# Matching an antibody to the two faces of a Cas2 protein

The target is Cas2, a CRISPR-associated endoribonuclease from Bacteroidota; Cas2 proteins are best known for helping Cas1 store fragments of invading DNA. The binder is an antibody Fv, made of a heavy chain (HC) and a light chain (LC).

Target sequence: MWVLVFFDLPTETSTDRKRATRFRKDLLDDGFNMFQFSIYIRFCASRANAEVHTKRVKRALPKHGKVGVMQITDKQFGMMELFHCQKEVEKETPNQQLELF

Starting antibody, heavy chain then light chain: VH: EVQLLESGGGVVQPGGSLRLSCAASGFTFRYQNMNWVRQAPGRGLEWVSAIQAVVNDTYYADSVKGRFTISRDNSKNTLYLQMNSLRAEDTAVYYCAKDPNNDSDDPGSKLTNYWGQGTLVTVSS VL: DIVMTQSPLSLPVTPGEPASISCRSSQSLLYGGAPANVDWYLQKPGQSPQLLIYLTEFRASGVPDRFSGSGSGTDFTLKISRVEAEDVGVYYCMQQDGFPRTFGQGTRLEIK

The two are predicted to dock like this:
């Protein structure tokens, strides 16, 4: 099982930035790794273990912003497709909706 | 106890190849993001490459793209760096490093980071 | 690539006195709505680097509380409230929120 956390948090004020940094700290301290920018993952050996870490994420939620949390199986994670889109067009960003899952 | 042990360094001529290995123990290697970092003699640290856990997505510094290949074998708990078309500027001590997190389920544990002791690569004619 | 510029590059300090090391990024380290951060490493003489500070301000395991980090945007600082002889070495800031990851040039801290 994998716990997947993805977020879009306010960063406009000093307080907003501190809250967002604190959330990333809590994820790292709970064994998550950065998978992509604003996307963190943790392997969990069982469904029960995944529920423990999901509850810890829920207790660490910041007051403002959007946070998604989901559990996926090793099979589902192994089926994930990842693309490194080349930056051939300078007027557009390589960040596409498909890359965000 | 966590250990990272690099090997495979040596002296090689320009244009030559070497394969570095990093043997990992004391943590669940398969689920951790791994890096190579180098340090030329008397100089600072330079990040070289990273490989992400499970999906094995790879990243490279511009200075090594197309010449170096990072890989891992999870059955052997070993990280690799294949270095081709070596140049004098690739002369460095090469470290493997785990991305920082707290991968223990122990409630009293704190975040730490681990580096190997390094292996020397010398590229000289 | 994001360039990390450290200042000073050499820092002689009397034991018991404070020290401050600056790190500046070539651009704001904001990615996808997450605040940008730096990590700080110490490489003691003859040793591998060790993590001191992660996410700009948090001490790693076993790091004494005389070490503190701060900053945001492009400007980041490592402070040592009272330098001890064991603090000698080279200090590096690093951004690792994006790829390629980049280190500062290093700051050599020495005892006067």
């Amino acid at each position: 099982m994998w716990v997947l956390v993805f977020f879009d948090l306010p960063t406009e004020t000093s307080t907003d930035r501190k809250r967002a940094t604190r959330f990333r700290k809590d994820l790292l301290d709970d064994g998550f790794n950065m998978f992509q920018f604003s996307i963190y993952i943790r392997f969990c050996a069982s469904r029960a273990n995944a529920e423990v870490h999901t509850k810890r994420v829920k207790r660490a939620l910041p007051k403002h912003g959007k946070v998604g949390v989901m559990q996926i199986t090793d099979k589902q994670f192994g089926m994930m497709e990842l693309f490194h889109c080349q930056k051939e067009v300078e007027k557009e960003t390589p960040n596409q909706q498909l890359e965000l899952f | 106890e966590v250990q990272l042990l690099e090997s495979g360094g040596g002296v090689v001529q320009p244009g030559g190849s070497l394969r570095l290995s990093c043997a990992a123990s004391g943590f669940t290697f398969r689920y951790q993001n791994m890096n190579w970092v180098r340090q030329a003699p008397g100089r600072g640290l330079e990040w070289v490459s990273a490989i992400q856990a499970v999906v094995n997505d790879t990243y490279y510094a511009d200075s090594v793209k197309g010449r170096f290949t990072i890989s891992r074998d999870n059955s052997k708990n070993t990280l690799y760096l294949q270095m081709n078309s070596l140049r004098a500027e690739d002369t460095a001590v090469y470290y493997c490093a785990k991305d920082p997190n707290n991968d223990s389920d122990d409630p009293g544990s704190k975040l730490t980071n681990y580096w190997g002791q390094g292996t020397l690569v010398t590229v000289s004619s | 690539d994001i360039v990390m510029t450290q200042s000073p590059l050499s820092l002689p300090v009397t034991p018991g006195e404070p020290a401050s090391i600056s790190c500046r990024s070539s651009q704001s380290l904001l990615y996808g709505g997450a605040p940008a951060n730096v990590d700080w490493y110490l490489q003691k003489p003859g040793q591998s680097p060790q993590l001191l500070i992660y996410l700009t301000e948090f001490r790693a395991s076993g790091v004494p509380d005389r070490f503190s980090g701060s900053g945001s945007g492009t400007d980041f600082t490592l402070k040592i409230s009272r330098v001890e002889a064991e603090d000698v070495g080279v200090y590096y800031c690093m951004q690792q929120d994006g790829f390629p990851r980049t280190f500062g040039q290093g700051t050599r801290l020495e005892i006067k």

Residues are numbered sequentially along each chain, not by an antibody scheme. Structures and binding effects alike are computed here; none has been measured.

The modelled site has two characters. One part is rich in strands and greasy side chains, including target Trp2, Phe35, Ile41 and Phe43, with the polar Asn33 among them. It mostly faces the heavy chain. The other is a helical stretch crowded with positive charge, including target Arg17, Arg24 and Lys25, and it mostly faces the light chain. HC CDR3 reaches the end of that helix, around target Leu28 and Asp29.

Each candidate below carries two changes to the parent sequence, meaning the best design so far. A candidate becomes the new parent only if it is predicted to bind better.

## HC V54G/P107S

Introduced into the parent sequence, HC V54G/P107S produces a predicted gain in binding to the target. Both changes carry forward. In CDR-H2, Val54 packs against target Trp2 and Phe77, while Gly54 hardly reaches either. In CDR-H3, residue 107 has no lasting contact as proline or as serine. HC Asn33 does gain packing against the target's own Asn33, but the contacts don't really explain the improvement, nor show which change matters.

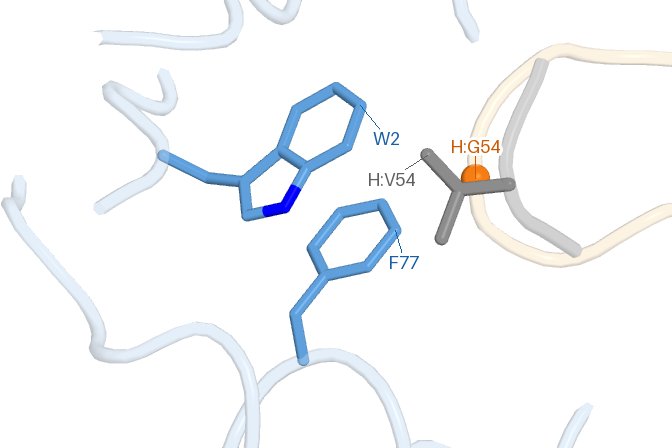
Close-up of HC V54G beside target Trp2 and Phe77, with the old side chain in gray, the new one in orange and the target's residues in blue. Throughout, dashed lines are the polar contacts of just the one model drawn; the description keeps to bonds found in a majority of the models.

## HC Q32T/D57T

My guess is that HC Q32T/D57T weakens binding, and the predicted drop is large. The parent stays as it was. Gln32, in CDR-H1, lies near target Asn33 with only slight contact. Asp57, in CDR-H2, packs on target Leu82 and His84 and hydrogen-bonds to His84. The model can't place this candidate reliably, so its new contacts are unknown. One plausible factor is that threonine lacks the negative charge aspartate offers to histidine.

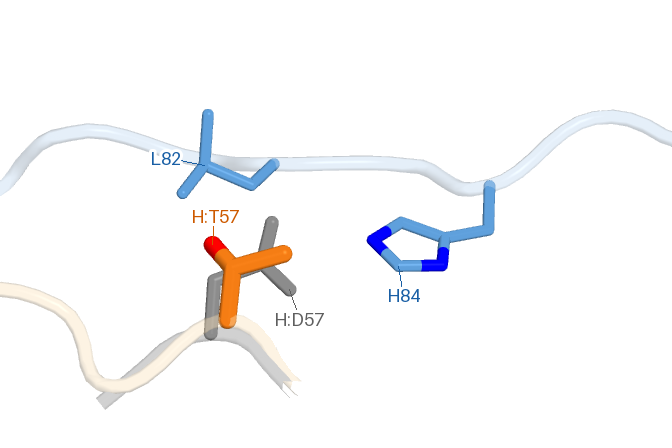
Close-up of HC D57T near target Leu82 and His84, with the candidate laid onto the parent's pose.

## HC D57T/N101S

What the HC D57T/N101S candidate does to predicted binding, relative to the parent sequence, is reduce it. Neither change is kept. Thr57 only grazes target Leu82 and loses His84 altogether. In CDR-H3, Asn101 hydrogen-bonds to target Asn33 and to the backbone of target Gly31; Ser101 keeps only the Asn33 bond. Serine's shorter side chain probably has less reach, but the two losses come together and can't be weighed separately.

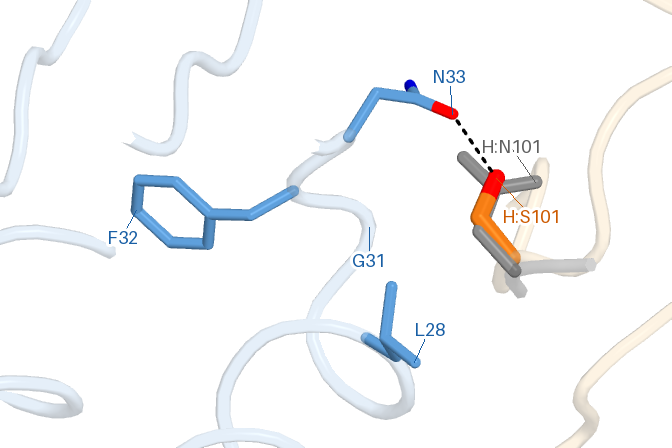
Close-up of HC N101S near target Leu28, Gly31, Phe32 and Asn33.

## HC D105L with LC D97Q

It seems that HC D105L with LC D97Q, when placed in the parent sequence, is unfavorable to binding, by a large predicted margin. The parent is unchanged. Both positions start as acids facing arginines. HC Asp105, in CDR-H3, forms a salt bridge with target Arg42 and a hydrogen bond to target His53. LC Asp97, in CDR-L3, forms a salt bridge with target Arg24 and packs on Phe37. Neither leucine nor glutamine carries a charge to replace those salt bridges, which likely hurts. No dependable pose shows what the new residues do.

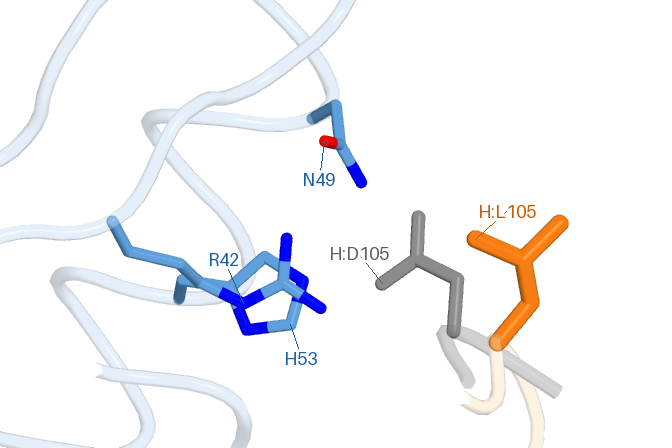
Close-up of HC D105L near target Arg42, Asn49 and His53.

## HC Y59F with LC Y54K

Introduced into the parent sequence, HC Y59F with LC Y54K produces a large predicted loss in binding to the target. Both changes are dropped. HC Tyr59, in CDR-H2, packs on target His84. LC Tyr54, a framework residue, packs on target Lys25 and Leu28 and hydrogen-bonds to Asp29. The candidate's pose is too uncertain to read, but a lysine at LC 54 would bring positive charge towards target Lys25, a likely source of repulsion. The share owed to Y59F is unclear.

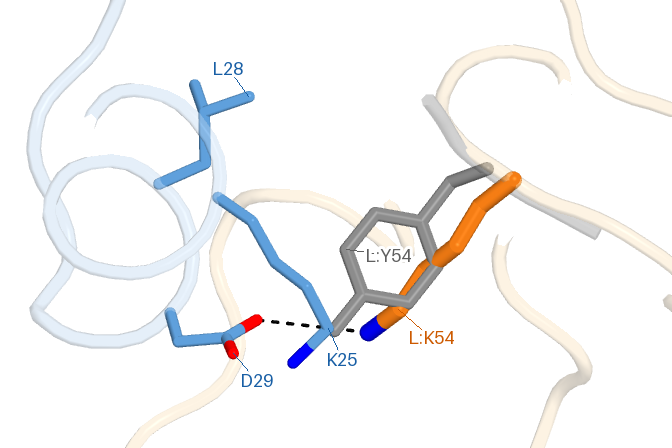
Close-up of LC Y54K near target Lys25, Leu28 and Asp29.

## HC Y31F/N101S

My guess is that HC Y31F/N101S weakens binding, going by the predictions. The parent stands. In CDR-H1, Tyr31 packs on target Trp2 and Phe43, and its backbone hydrogen-bonds to target Asn33. Phe31 keeps the backbone bond and the Phe43 packing but loses Trp2. Ser101 now merely brushes target Asn33, with neither of asparagine's hydrogen bonds, and HC Asn33 loses its packing on target Asn33. Serine's smaller size may again be part of the problem, though Y31F could contribute too.

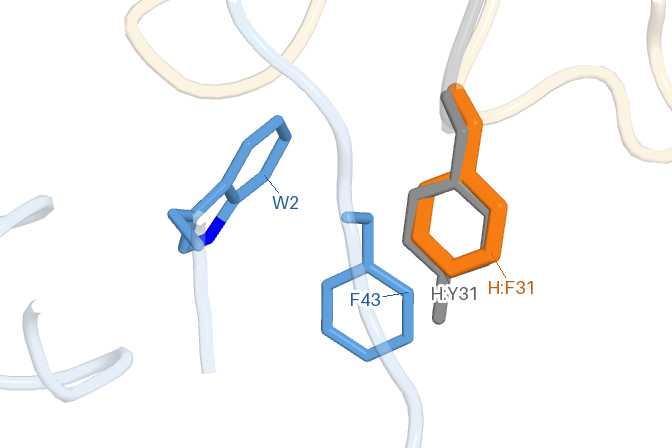
Close-up of HC Y31F near target Trp2 and Phe43.

## HC L111Y with LC E57G

What the HC L111Y with LC E57G candidate does to predicted binding, relative to the parent sequence, is reduce it greatly. Neither change carries forward. HC Leu111, in CDR-H3, packs on target Leu28, a simple greasy pairing. LC Glu57, in CDR-L2, has only light contact with target Thr21. The new arrangement can't be modelled with confidence. Tyrosine is bulkier and more polar than leucine, so it may suit Leu28 less well, but the glycine change hasn't been ruled out as a cause.

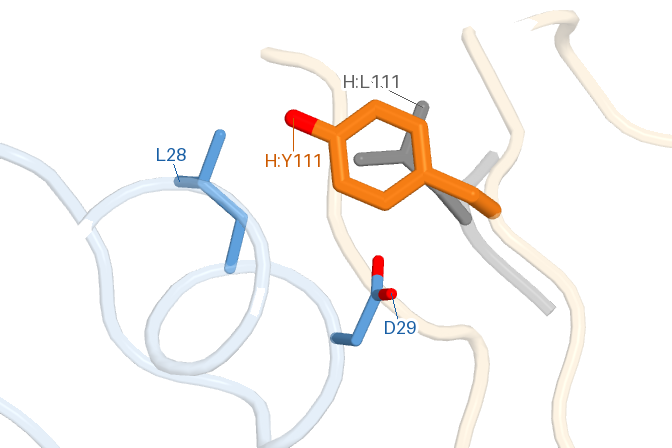
Close-up of HC L111Y near target Leu28 and Asp29, with the candidate laid onto the parent's pose.

## HC N33H with LC Y31K

It seems that HC N33H with LC Y31K, when placed in the parent sequence, is unfavorable to binding, again with a large predicted drop. The parent remains. HC Asn33, in CDR-H1, packs on target Asn33 and hydrogen-bonds to the backbone of target Met34. LC Tyr31, in CDR-L1, packs on target Phe37. With no trustworthy pose, the replacements' contacts stay unknown. Lysine's charge is probably a poor match for the greasy Phe37, while the histidine's effect can't be separated.

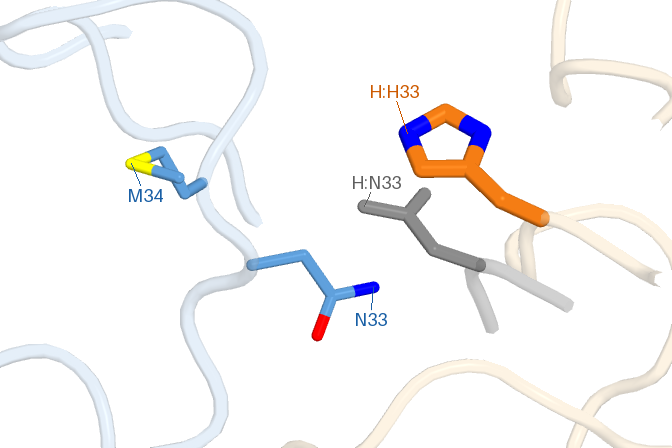
Close-up of HC N33H near target Asn33 and Met34.

## HC A53P with LC Y31M

Introduced into the parent sequence, HC A53P with LC Y31M produces a predicted gain in binding to the target. Both changes join the parent. HC Ala53, in CDR-H2, has only slight contact with target Trp2, Ile41 and Phe77; Pro53 packs firmly on Trp2 and Ile41. LC Met31 packs on target Phe37, as tyrosine did. Proline's larger nonpolar surface may help against Trp2 and Ile41, but the pair earns the gain jointly.

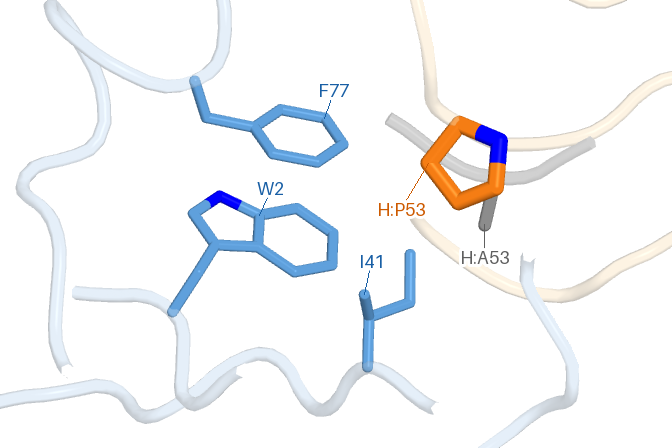
Close-up of HC A53P near target Trp2, Ile41 and Phe77.

## HC Q32G with LC M31W

My guess is that HC Q32G with LC M31W weakens binding, with a large predicted loss. The parent keeps Gln32 and Met31. HC Gln32 now hydrogen-bonds to target Asn33, and LC Met31 packs on target Phe37. The candidate has no reliable pose. Glycine has no side chain with which to replace glutamine's hydrogen bond, which probably costs something. Whether the much larger tryptophan also does harm can't be told from this pairing.

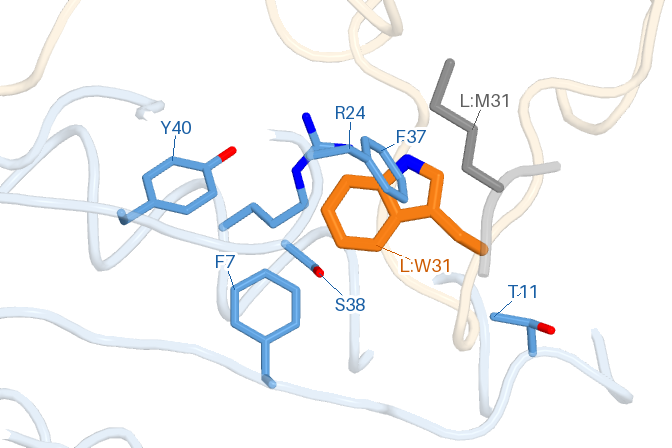
Close-up of LC M31W near target Phe7, Thr11, Arg24, Phe37, Ser38 and Tyr40, with the candidate laid onto the parent's pose.

## LC Q96R/D97N

What the LC Q96R/D97N candidate does to predicted binding, relative to the parent sequence, is reduce it. The parent is retained. Both residues lie in CDR-L3. Residue 96 makes only slight contact with target Met34 before and after. Asp97 gives up its salt bridge with target Arg24 and its packing on Phe37, and Asn97 just skims Met34 and Phe37. The CDR-L1 contacts shift as well: LC Pro35 loses its backbone hydrogen bond to Arg24. Losing the acid's charge is a likely reason, though Q96R may add to it.

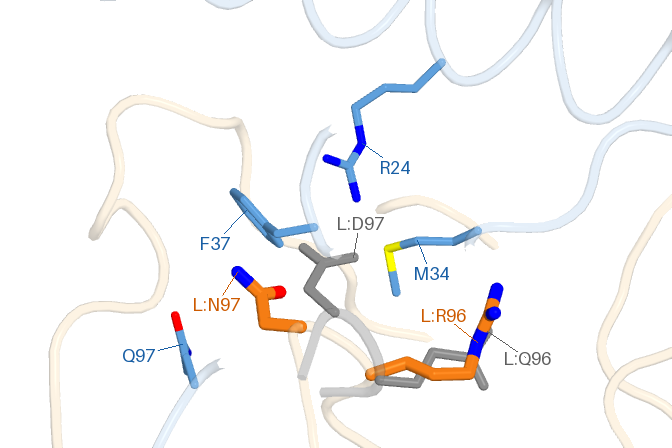
Close-up of LC Q96R and D97N near target Arg24, Met34, Phe37 and Gln97.

## HC V55A/L111H

It seems that HC V55A/L111H, when placed in the parent sequence, is unfavorable to binding, by prediction. Neither change is adopted. Val55, in CDR-H2, lightly touches target Gly78, Met80 and Leu82, and Ala55 loses even that. His111 keeps the packing on target Leu28 and adds packing and a hydrogen bond to Asp29. More contacts at 111 therefore don't bring a better candidate, and the small loss at 55 doesn't clearly explain why.

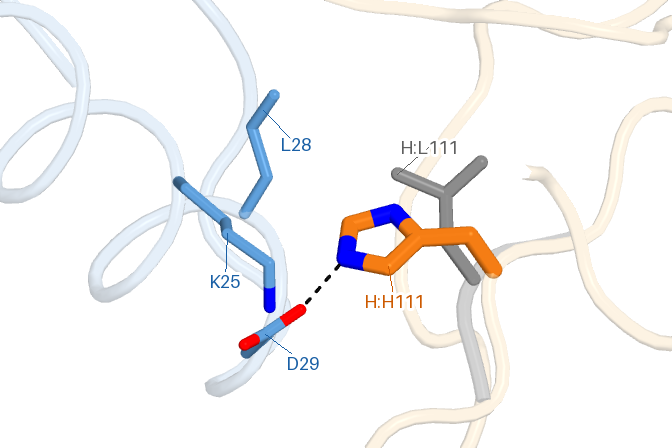
Close-up of HC L111H near target Lys25, Leu28 and Asp29.

## LC P35L/L55R

Introduced into the parent sequence, LC P35L/L55R produces a predicted loss in binding to the target. The parent stays put. Pro35, in CDR-L1, packs on target Thr11, Arg17 and Ala20, and its backbone hydrogen-bonds to Arg24. Leu55, in CDR-L2, packs on target Arg24, Lys25 and Leu28. In the candidate the whole antibody sits differently: Leu35 packs on target Leu82, and Arg55 barely meets Phe35. An arginine at 55 would face positive charge in the old pose, which may help push the antibody away from it.

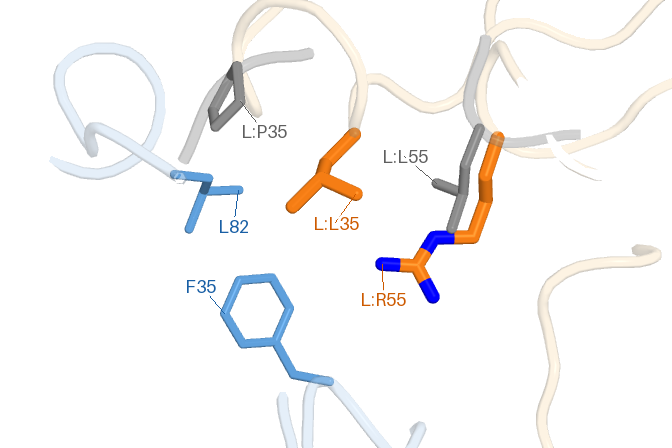
Close-up of LC P35L and L55R near target Phe35 and Leu82, with the old binder laid onto the new pose.

## HC Q52H/N101V

My guess is that HC Q52H/N101V leaves binding about unchanged, as predicted. With no gain, the parent keeps Gln52 and Asn101. In CDR-H2, Gln52 hydrogen-bonds to the backbone of target Phe35, while His52 makes only loose contact with Met34 and Phe35. Val101 loses asparagine's hydrogen bonds and its packing on Leu28, but packs on target Gly31, Phe32 and Asn33. That nonpolar packing may offset the lost polar contacts.

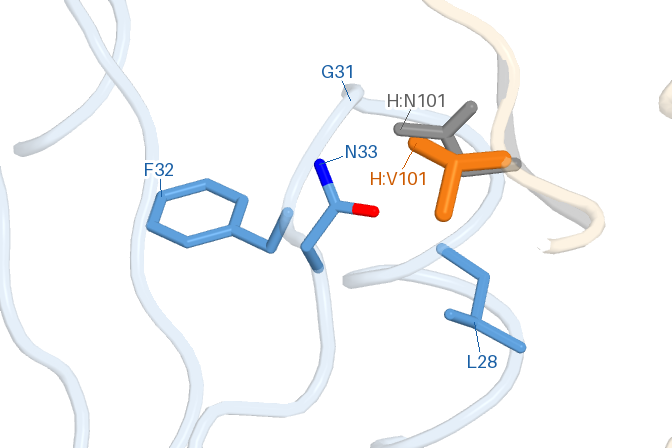
Close-up of HC N101V near target Leu28, Gly31, Phe32 and Asn33.

## HC P53T/N102I

What the HC P53T/N102I candidate does to predicted binding, relative to the parent sequence, is reduce it greatly. The parent keeps Pro53 and Asn102. Thr53 still packs on target Trp2 and Ile41. In CDR-H3, Ile102 keeps the backbone-to-backbone bond with Leu28, gains one with Gly31 and still packs on Asp29. It loses Asn102's side-chain hydrogen bond to the backbone of Asp29, which isoleucine's nonpolar side chain can't make. That may contribute, but the surviving contacts don't account for so large a drop.

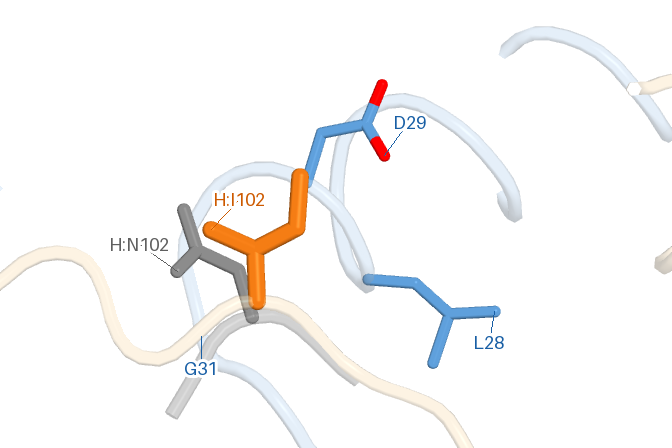
Close-up of HC N102I near target Leu28, Asp29 and Gly31.

## The best design

The overall best is the parent sequence carrying HC A53P, V54G and P107S with LC Y31M. It is predicted to bind far better than the starting antibody, with moderate confidence in its modelled interface.

Final antibody, heavy chain then light chain: VH: EVQLLESGGGVVQPGGSLRLSCAASGFTFRYQNMNWVRQAPGRGLEWVSAIQPGVNDTYYADSVKGRFTISRDNSKNTLYLQMNSLRAEDTAVYYCAKDPNNDSDDSGSKLTNYWGQGTLVTVSS VL: DIVMTQSPLSLPVTPGEPASISCRSSQSLLMGGAPANVDWYLQKPGQSPQLLIYLTEFRASGVPDRFSGSGSGTDFTLKISRVEAEDVGVYYCMQQDGFPRTFGQGTRLEIK

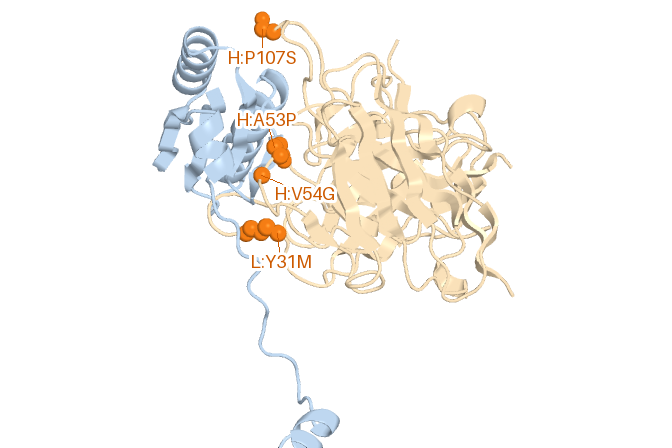
The whole final complex, with the target in pale blue, the binder in pale orange and the side chains that differ from the start as orange spheres.

## What this target wants from a binder

The predictions favor acids opposite the target's arginines. LC Asp97 faces Arg24, and both uncharged replacements, glutamine and asparagine, come with losses. HC Asp105 plays a similar part towards Arg42, though its one test was shared. Avoid adding positive charge near target Arg24 and Lys25: lysine at LC 54 and arginine at LC 55 both appear in weaker candidates.

Against the greasy surface, compact nonpolar side chains look best. HC Pro53 suits Trp2 and Ile41, and LC Met31 suits Phe37, where lysine and tryptophan both appear in much weaker pairs. HC Leu111 is worth keeping against Leu28, since neither tyrosine nor histidine comes with a gain.

Around target Asn33 and the nearby backbone, polar side chains of the right length seem to matter. Keep HC Gln32, as threonine and glycine both accompany large losses, and keep HC Asn33 and Asn102 with more caution. At HC 101, asparagine is a sound choice and serine a poor one, while valine may be tolerated. HC Asp57 also merits keeping near Leu82 and His84, as threonine there fares badly in two different pairings.

Because every candidate carries two changes, these are leanings rather than rules. Contacts alone can also mislead: HC V54G gives up packing within a better candidate, and HC L111H adds contacts within a worse one.